Designing a minibinder against an archaeal cofactor biosynthesis domain protein

How can a small protein grip a surface where oily side chains lie among lysines and arginines? It must cover the hydrophobic parts while leaving the charged tips access to water or a partner. That is the problem posed by this largely helical site on a dinitrogenase iron-molybdenum cofactor biosynthesis domain-containing protein from Thermoprotei.

Target sequence: MRIAVVSNCKMLQCGVEGIDGSNILILECSREGNCRIINSFTNPAVKAIRKRGKAAALTIVRYSVDAVIVSDIGPGALEEFKARSIKVFIVNEGTMVEEAVQNVVSGKISEATRPTHERGHGEHRDVSINLR

The starting binder, 70 residues long: SEEYKEKYEKLMAKALKKEYEDDEEEYEALLELFKAMAELYNDEEEFEEFFEEFFKIFIGEDFEDYLKNQ

The two are predicted to dock like this:
């Protein structure tokens, strides 16, 4: 099972962040629940002024993950993951990555079906500006 | 090699400059974003798929349609 986690650093003891947070970890987990980091990198979405959630989602889908763990997600990113049958799990910001992953793998957390906020968290384009 | 990335970077820079011509800060931020994401790819076919998705998100039209209007 392959899981993406957005976090504040590149280690299992780091805290979980929202979809446009600092870092992305790609974890490979066995059926027994043993997880290891197979890739880690700075989230490119931090460079975006708008559509940060979609930028993060575009980055994550490259890794063919089965699930994503974040503390916050807007409708744009959720839509991208849903279209690709990628499950989204929401935990409190700052939850330790290892703890969050174990809770997901063990089934203690249910899949999220709705975003945590509306569009416009850096994803909105003003229609009047776009007419340019 | 990565020569294809330079070609697509030039195409993206041209399109972003036109789309964001009155917002130099946004143009520069988006071009840097594109370059940073492009570094994550080492397969040309995967890179081209990424390019087309990025183009649709930030330019707002399909790249193939954009080419027809050039």
């Amino acid at each position: 099972m392959r899981i993406a986690v957005v976090s504040n650093c590149k280690m299992l003891q780091c805290g979980v962040e929202g979809i446009d947070g600092s870092n992305i970890l790609i974890l490979e987990c066995s059926r027994e629940g043993n997880c290891r980091i197979i890739n880690s990198f700075t989230n490119p979405a931090v460079k975006a002024i708008r559509k940060r959630g979609k930028a993060a989602a575009l980055t994550i889908v490259r890794y063919s993950v089965d699930a994503v763990i974040v503390s916050d997600i807007g409708p744009g990113a959720l839509e991208e993951f849903k279209a690709r049958s990628i499950k989204v799990f929401i935990v409190n910001e700052g939850t330790m990555v290892e703890e969050a992953v174990q809770n997901v793998v063990s089934g203690k957390i249910s899949e999220a079906t709705r975003p945590t906020h509306e569009r416009g968290h850096g994803e909105h384009r003003d229609v009047s500006i776009n007419l340019r | 090699s990565e020569e294809y990335k330079e070609k697509y970077e030039k195409l993206m820079a041209k399109a972003l400059k036109k789309e964001y011509e009155d917002d130099e800060e946004e143009y520069e931020a988006l071009l840097e974003l594109f370059k940073a994401m492009a570094e994550l790819y080492n397969d040309e076919e995967e890179f081209e798929e990424f390019f087309e998705e990025f183009f649709k998100i930030f330019i707002g039209e399909d790249f193939e349609d954009y080419l027809k209007n050039q």

The binder meets the target mainly through its second and third helices. Each mutant is built on and compared with the reference, the best design so far, and all replacements are in the binder. Structures and binding effects here are a model's estimates, presumably sensible but never measured.

1. What happens with p.Glu19Ser/p.Glu53Leu/p.Phe58Glu? Predicted binding is about unchanged, and the reference stays. The binder settles in a different position: Leu53 still meets target Leu58, while binder position 58 trades contact with target Lys51 for a salt bridge to Lys54, uncomfortably near target Glu80. Gains and costs may cancel. Position 19 stays off the interface.

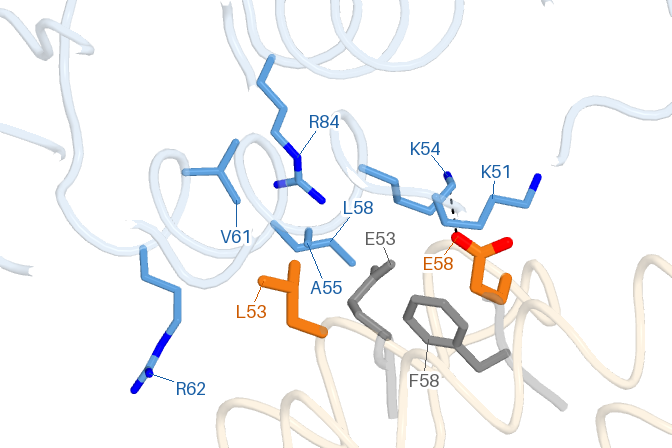
Replacements p.Glu53Leu/p.Phe58Glu near target Lys51, Lys54 and Leu58, with old side chains gray, new ones orange and target residues blue. Throughout, dashed lines are the polar contacts of just the one model drawn; the discussion ignores those that don't recur across predictions.

2. How does p.Glu19Tyr/p.Ala36Pro/p.Ile57Val fare? It is predicted to bind worse, and the model cannot place it reliably. Binder Ala36 lay against target Lys47, and Ile57 against Lys51 and Lys54. Proline may disrupt the second helix and valine shortens the reach of the third, but neither is tested alone.

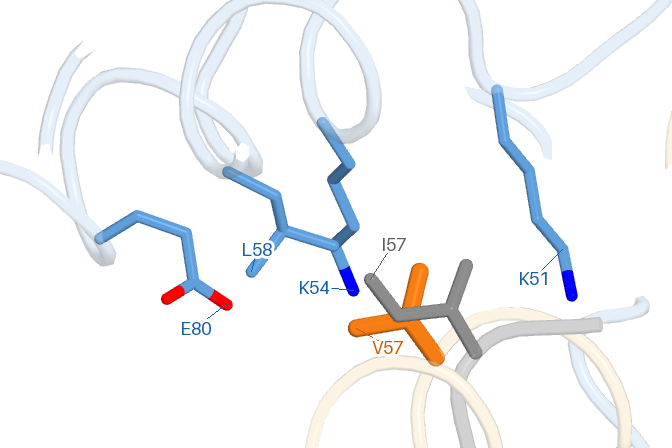
Replacement p.Ile57Val beside target Lys51, Lys54 and Leu58.

3. And p.Glu32Lys/p.Ile57Val? Again the prediction is worse binding, with no dependable complex. Binder Glu32 only grazed target Lys47, though lysine there could repel it. Valine at 57 appears in both setbacks, which casts suspicion on it without isolating it.

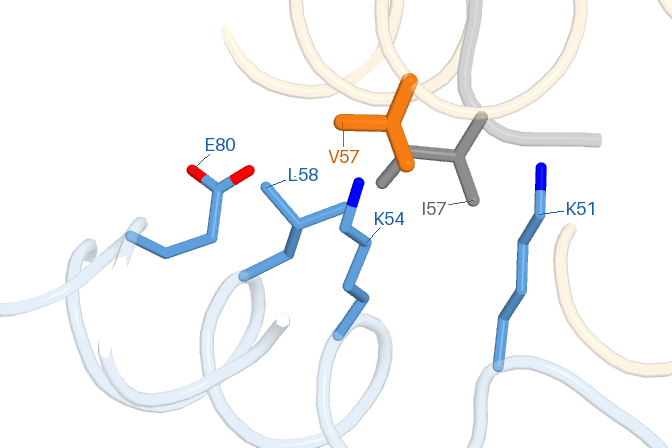
Replacement p.Ile57Val with target Lys51, Lys54 and Glu80.

4. What comes of p.Ala13Lys/p.Glu39Lys/p.Leu40Met? This mutant is predicted to bind better and becomes the reference. At the end of the second helix, Met40 keeps the hydrogen bond to target Arg62 that involves the backbone, and adds side-chain contact with Thr59, Arg62 and Tyr63. Neither lysine holds a steady contact, so methionine's flexible reach is a plausible, unproven cause. Elsewhere, binder Glu26 comes to rest on target Arg50, and Leu33 leaves target Ala48.

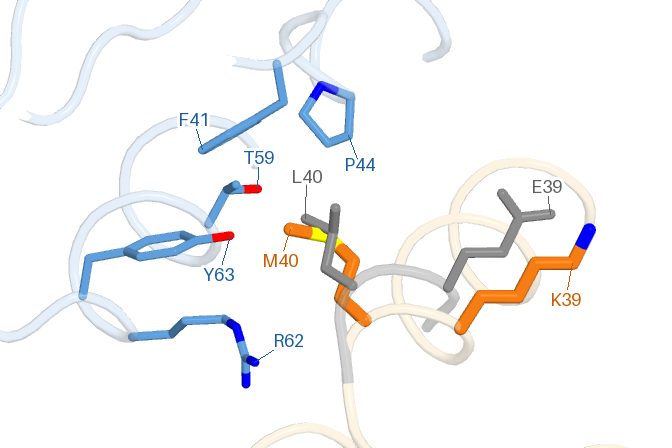
Replacements p.Leu40Met/p.Glu39Lys near target Thr59, Arg62 and Tyr63.

5. What does p.Leu33Ile do by itself? Predicted binding is far worse, and the binder's placement becomes uncertain. Leu33, in the second helix, nestled against target Pro44 and Lys47. Isoleucine is just as oily but branches closer to the backbone, so shape probably matters here.

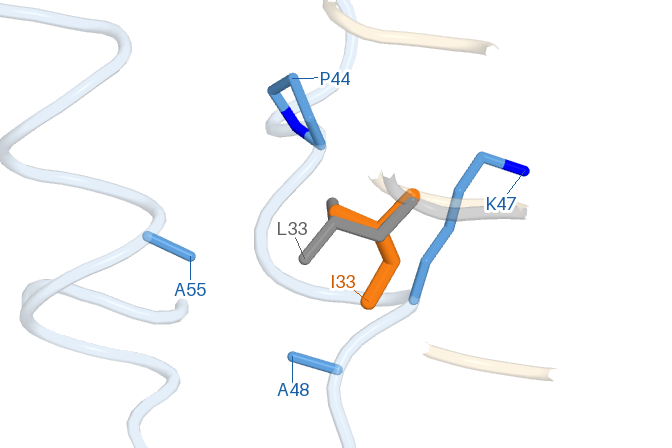
Replacement p.Leu33Ile, overlaid on the reference complex, with target Pro44, Lys47 and Ala55.

6. How about p.Met37Val/p.Asp62Glu? The pair is predicted to bind much worse, without a trustworthy arrangement. Binder Met37 spanned target Pro44, Leu58 and Thr59, which short valine probably cannot do. Binder Asp62, in a loop with no steady target contact, is the less likely cause.

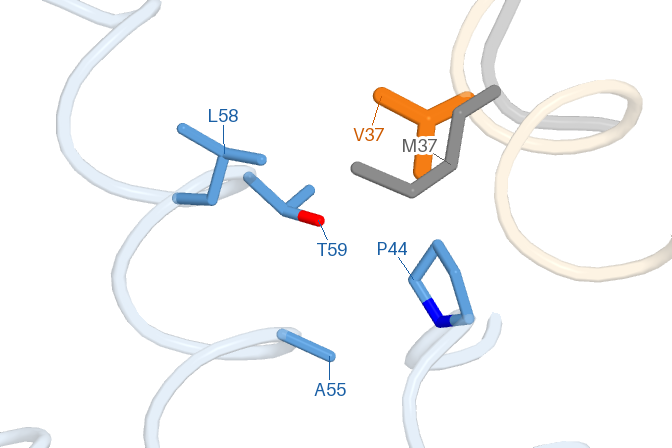
Replacement p.Met37Val among target Pro44, Leu58 and Thr59.

7. Where does p.Met40Arg/p.Glu53Asn lead? To far worse predicted binding and an unresolved complex. Arginine would put a positive charge beside target Arg62, where Met40 lay. Asparagine would give up the salt bridge that binder Glu53 makes with target Arg84 in this reference. Either could hurt.

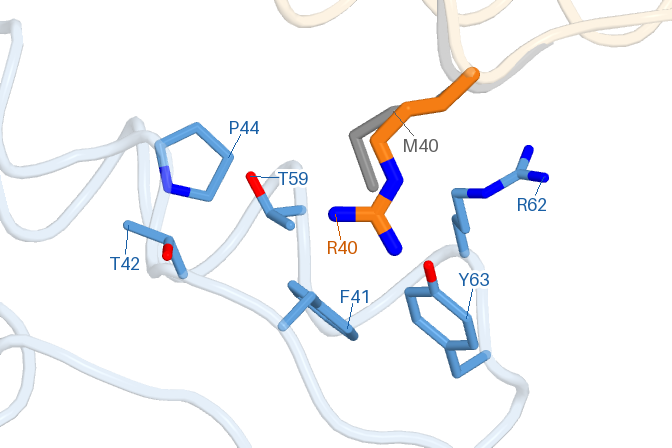
Replacement p.Met40Arg, overlaid on the reference complex, near target Thr59, Arg62 and Tyr63.

8. What is the effect of p.Glu25Lys? It is predicted to bind better and is carried forward. Binder Glu25, early in the second helix, rested on target Ile49, whereas lysine only brushes it. The contacts do not explain the gain, though lysine might ease repulsion among the binder's many acidic residues.

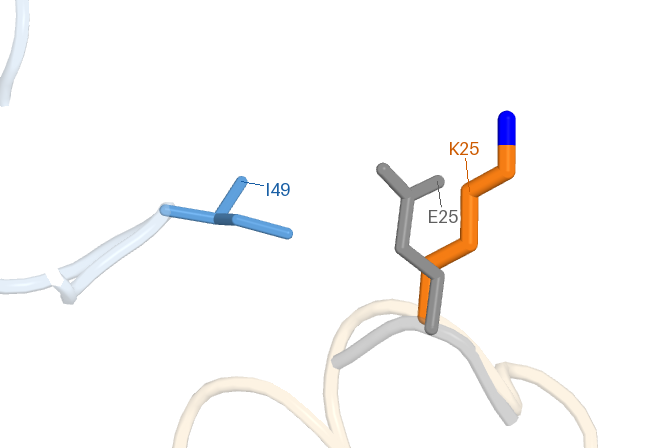
Replacement p.Glu25Lys next to target Ile49.

9. What follows from p.Glu46Pro/p.Asn69Lys? Predicted binding is better, giving a new reference. Binder Glu46 loses its salt bridge to target Arg62, and neither new residue steadily touches the target. That bridge is evidently dispensable. Proline often suits the start of a helix and may steady the third one.

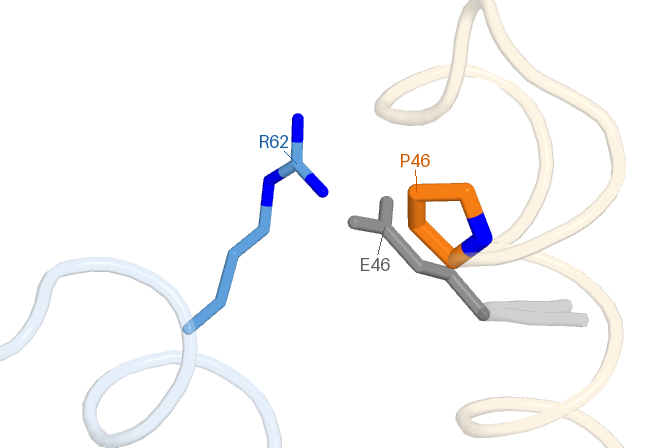
Replacement p.Glu46Pro with target Arg62.

10. How does p.Asp23His/p.Tyr41Leu compare? It is expected to bind far worse, with no credible docking. Both sites lie in binder loops: Asp23 paired with the charge of target Arg50, and Tyr41 lay against target Arg62. Losing an acid and an aromatic ring may loosen both ends of the second helix.

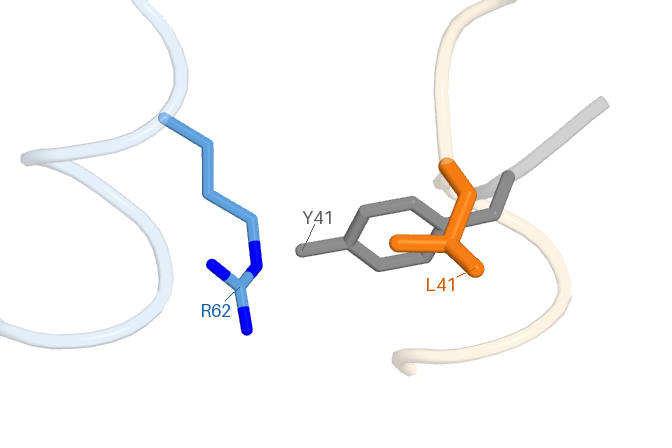
Replacement p.Tyr41Leu beside target Arg62.

11. What about p.Met12Ile/p.Glu28Lys? The model predicts better binding, and both replacements are kept. Neither position, in the first and second helices respectively, holds a steady target contact. Binder Glu45 gains a salt bridge to target Arg62, but any link to the replacements is indirect.

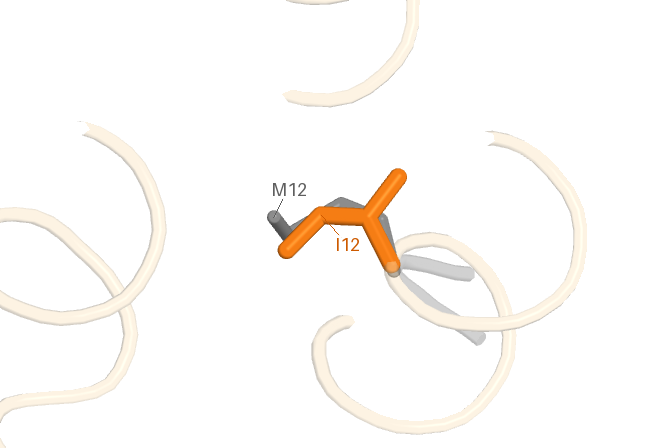
Replacement p.Met12Ile, with no target residue near enough to draw.

12. What does p.Lys18Glu/p.Glu61Met bring? Predicted binding barely moves, so the reference stands. Both positions are off the interface. The bridge from binder Glu45 to target Arg62 disappears, suggesting that it contributes little.

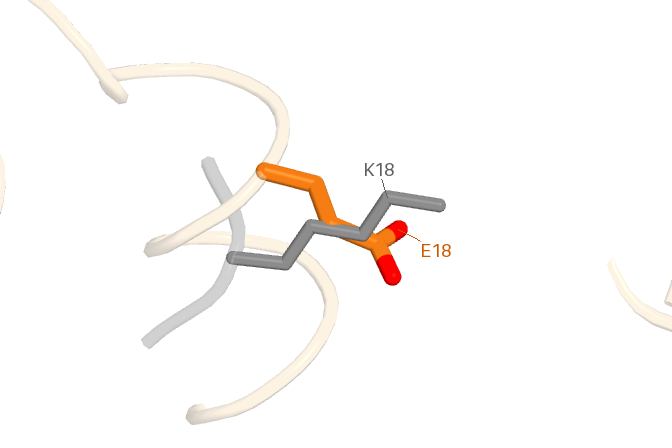
Replacement p.Lys18Glu, with no target residue close enough to show.

13. How does the binder respond to p.Ala29Lys/p.Met37Arg/p.Glu53Pro? It is predicted to bind far worse and has no reliable placement. Binder Ala29 faced target Ile49, while Met37 and Glu53 both touched target Leu58. Two bulky cations now confront oily surfaces, and proline interrupts the third helix, so blame cannot be assigned.

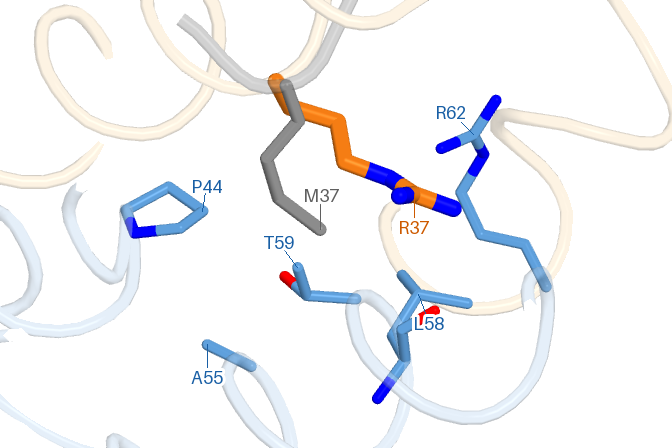
Replacement p.Met37Arg, overlaid on the reference complex, near target Pro44, Leu58 and Thr59.

14. What results from p.Met40Asp/p.Phe58Lys? Much worse binding is predicted, and the complex is left in doubt. Binder Met40 covered target Phe41, Thr59 and Tyr63, and with arginine and aspartate both appearing in setbacks, this spot probably prefers an uncharged side chain. Lysine replacing binder Phe58 could also repel its neighbor, target Lys51.

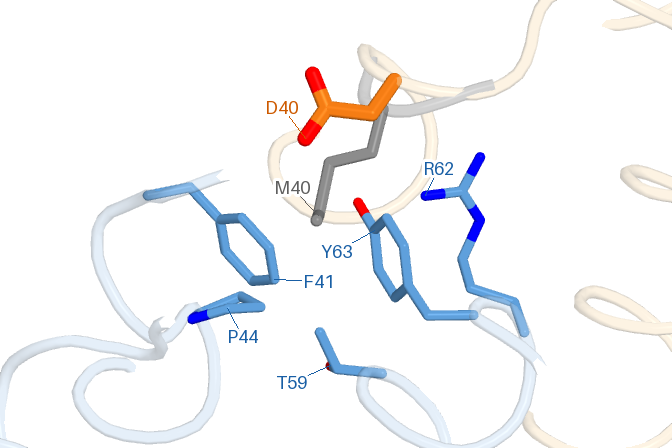
Replacement p.Met40Asp, overlaid on the reference complex, near target Phe41, Thr59 and Arg62.

15. What of p.Tyr41Phe/p.Phe50Asp/p.Ile57Asp? This mutant is predicted to bind far worse. The binder shifts: position 50 abandons target Leu58 for salt bridges with Lys51 and Lys54, Asp57 moves to target Ala48 and the backbone of Ile49, and position 41 loses target Arg62. The new polar contacts apparently cannot repay the lost hydrophobic cover.

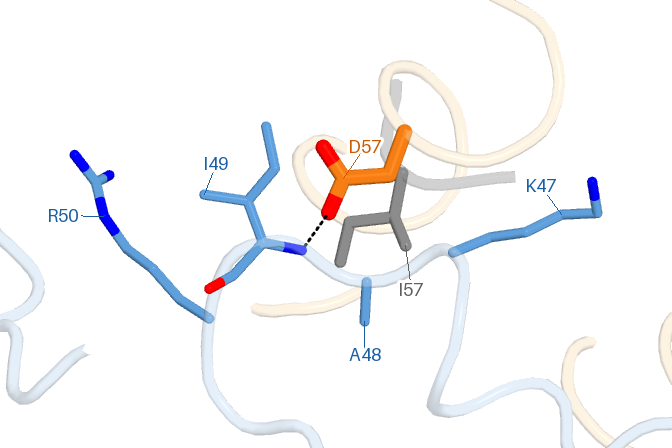
Replacement p.Ile57Asp, with the old binder overlaid on the new arrangement, near target Ala48 and Ile49.

16. How does p.Leu30Asn/p.Ile59Val turn out? It is predicted to bind better and takes over as reference. Neither position, in the second and third helices, steadily meets the target. Binder Met40 even loses target Tyr63, and Glu45 its bridge to target Arg62, so the contacts leave the gain unexplained.

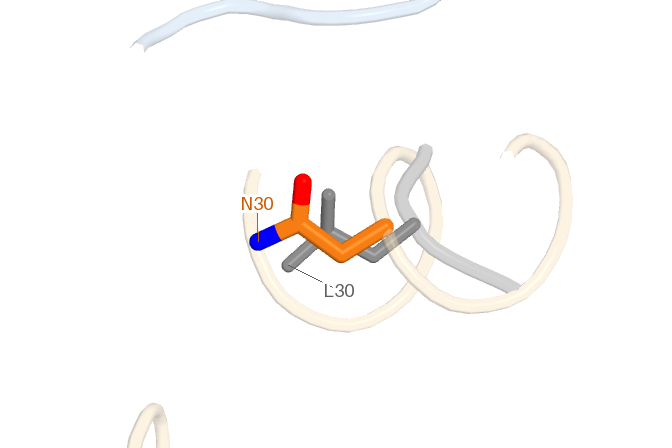
Replacement p.Leu30Asn, with no target residue within drawing range.

17. What difference does p.Glu26Asp make? A large one: it is predicted to bind far worse. Binder Glu26 lay along target Arg50, whereas aspartate forms a salt bridge with it. Meanwhile binder Leu33 loses target Lys47, and Met40 no longer lies against target Arg62. The shorter side chain may pull the second helix out of its fit.

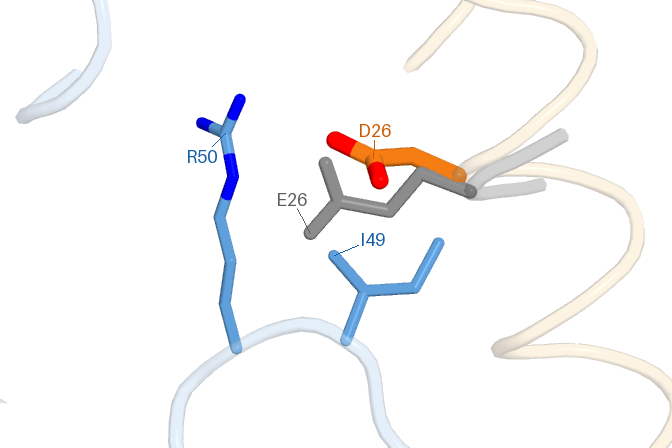
Replacement p.Glu26Asp near target Ile49 and Arg50.

18. What happens with p.Glu26Leu/p.Ala29Glu/p.Leu33Gln? Predicted binding is much worse, with no secure placement. Three contacts of the second helix change together: binder Glu26 with target Arg50, Ala29 with Ile49, and Leu33 with Pro44, Lys47 and Ala55. Polar groups probably suit the last two spots poorly, and leucine lacks the charge that complements arginine.

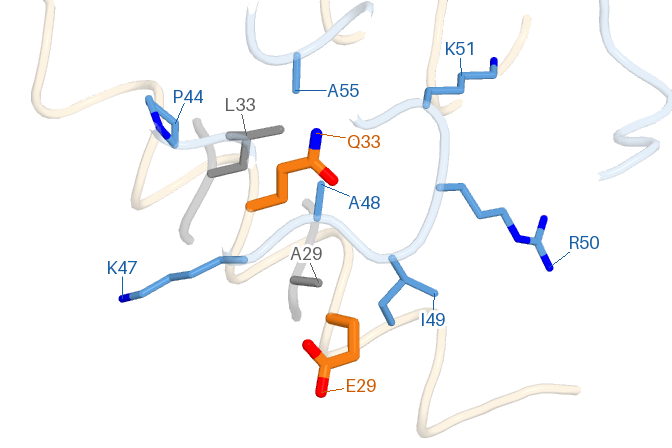
Replacements p.Leu33Gln/p.Ala29Glu near target Pro44, Lys47, Ile49 and Ala55.

The overall best is mutant 16, which gathers the replacements of mutants 4, 8, 9, 11 and 16. It is predicted to bind far better than the start, with a confidently modelled interface.

Its sequence: SEEYKEKYEKLIKKALKKEYEDDEKEYKANLELFKAMAKMYNDEEPFEEFFEEFFKIFVGEDFEDYLKKQ

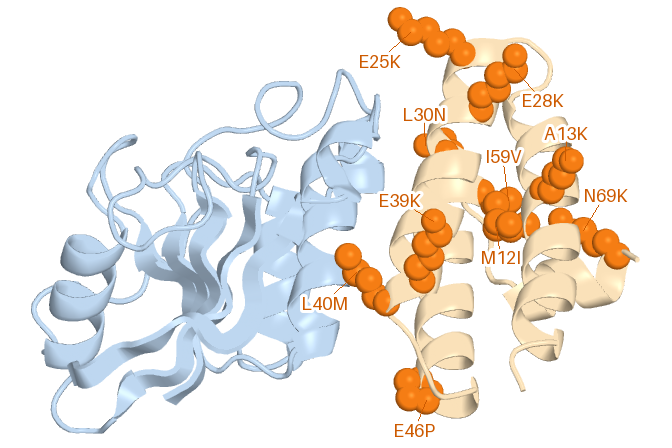
The final complex, with the target pale blue, the binder pale orange and side chains that differ from the start as orange spheres.

What does this target want? The predictions favor a hydrophobic stripe along the binder's second helix: small Ala29 and Ala36 against target Ile49 and Lys47, Leu33 against Pro44, Lys47 and Ala55, and long, uncharged Met37 and Met40 across Pro44 and Thr59. From the third helix, binder Phe50 and Phe54 cover target Leu58, while Ile57 and Phe58 lie against target Lys51. At the edges, the favored design has binder Lys25 at target Ile49, Glu26 at Arg50 and Tyr41 at Arg62.

The clearest things to avoid, each tested alone, are isoleucine at binder position 33 and aspartate at 26. Combined replacements also argue against charges at 29, 37 and 40, shorter side chains at 37 and 57, and proline within the contacting helices, away from their starts. Although the site is rich in positive charge, the predictions favor keeping its hydrophobic parts snugly covered over adding salt bridges.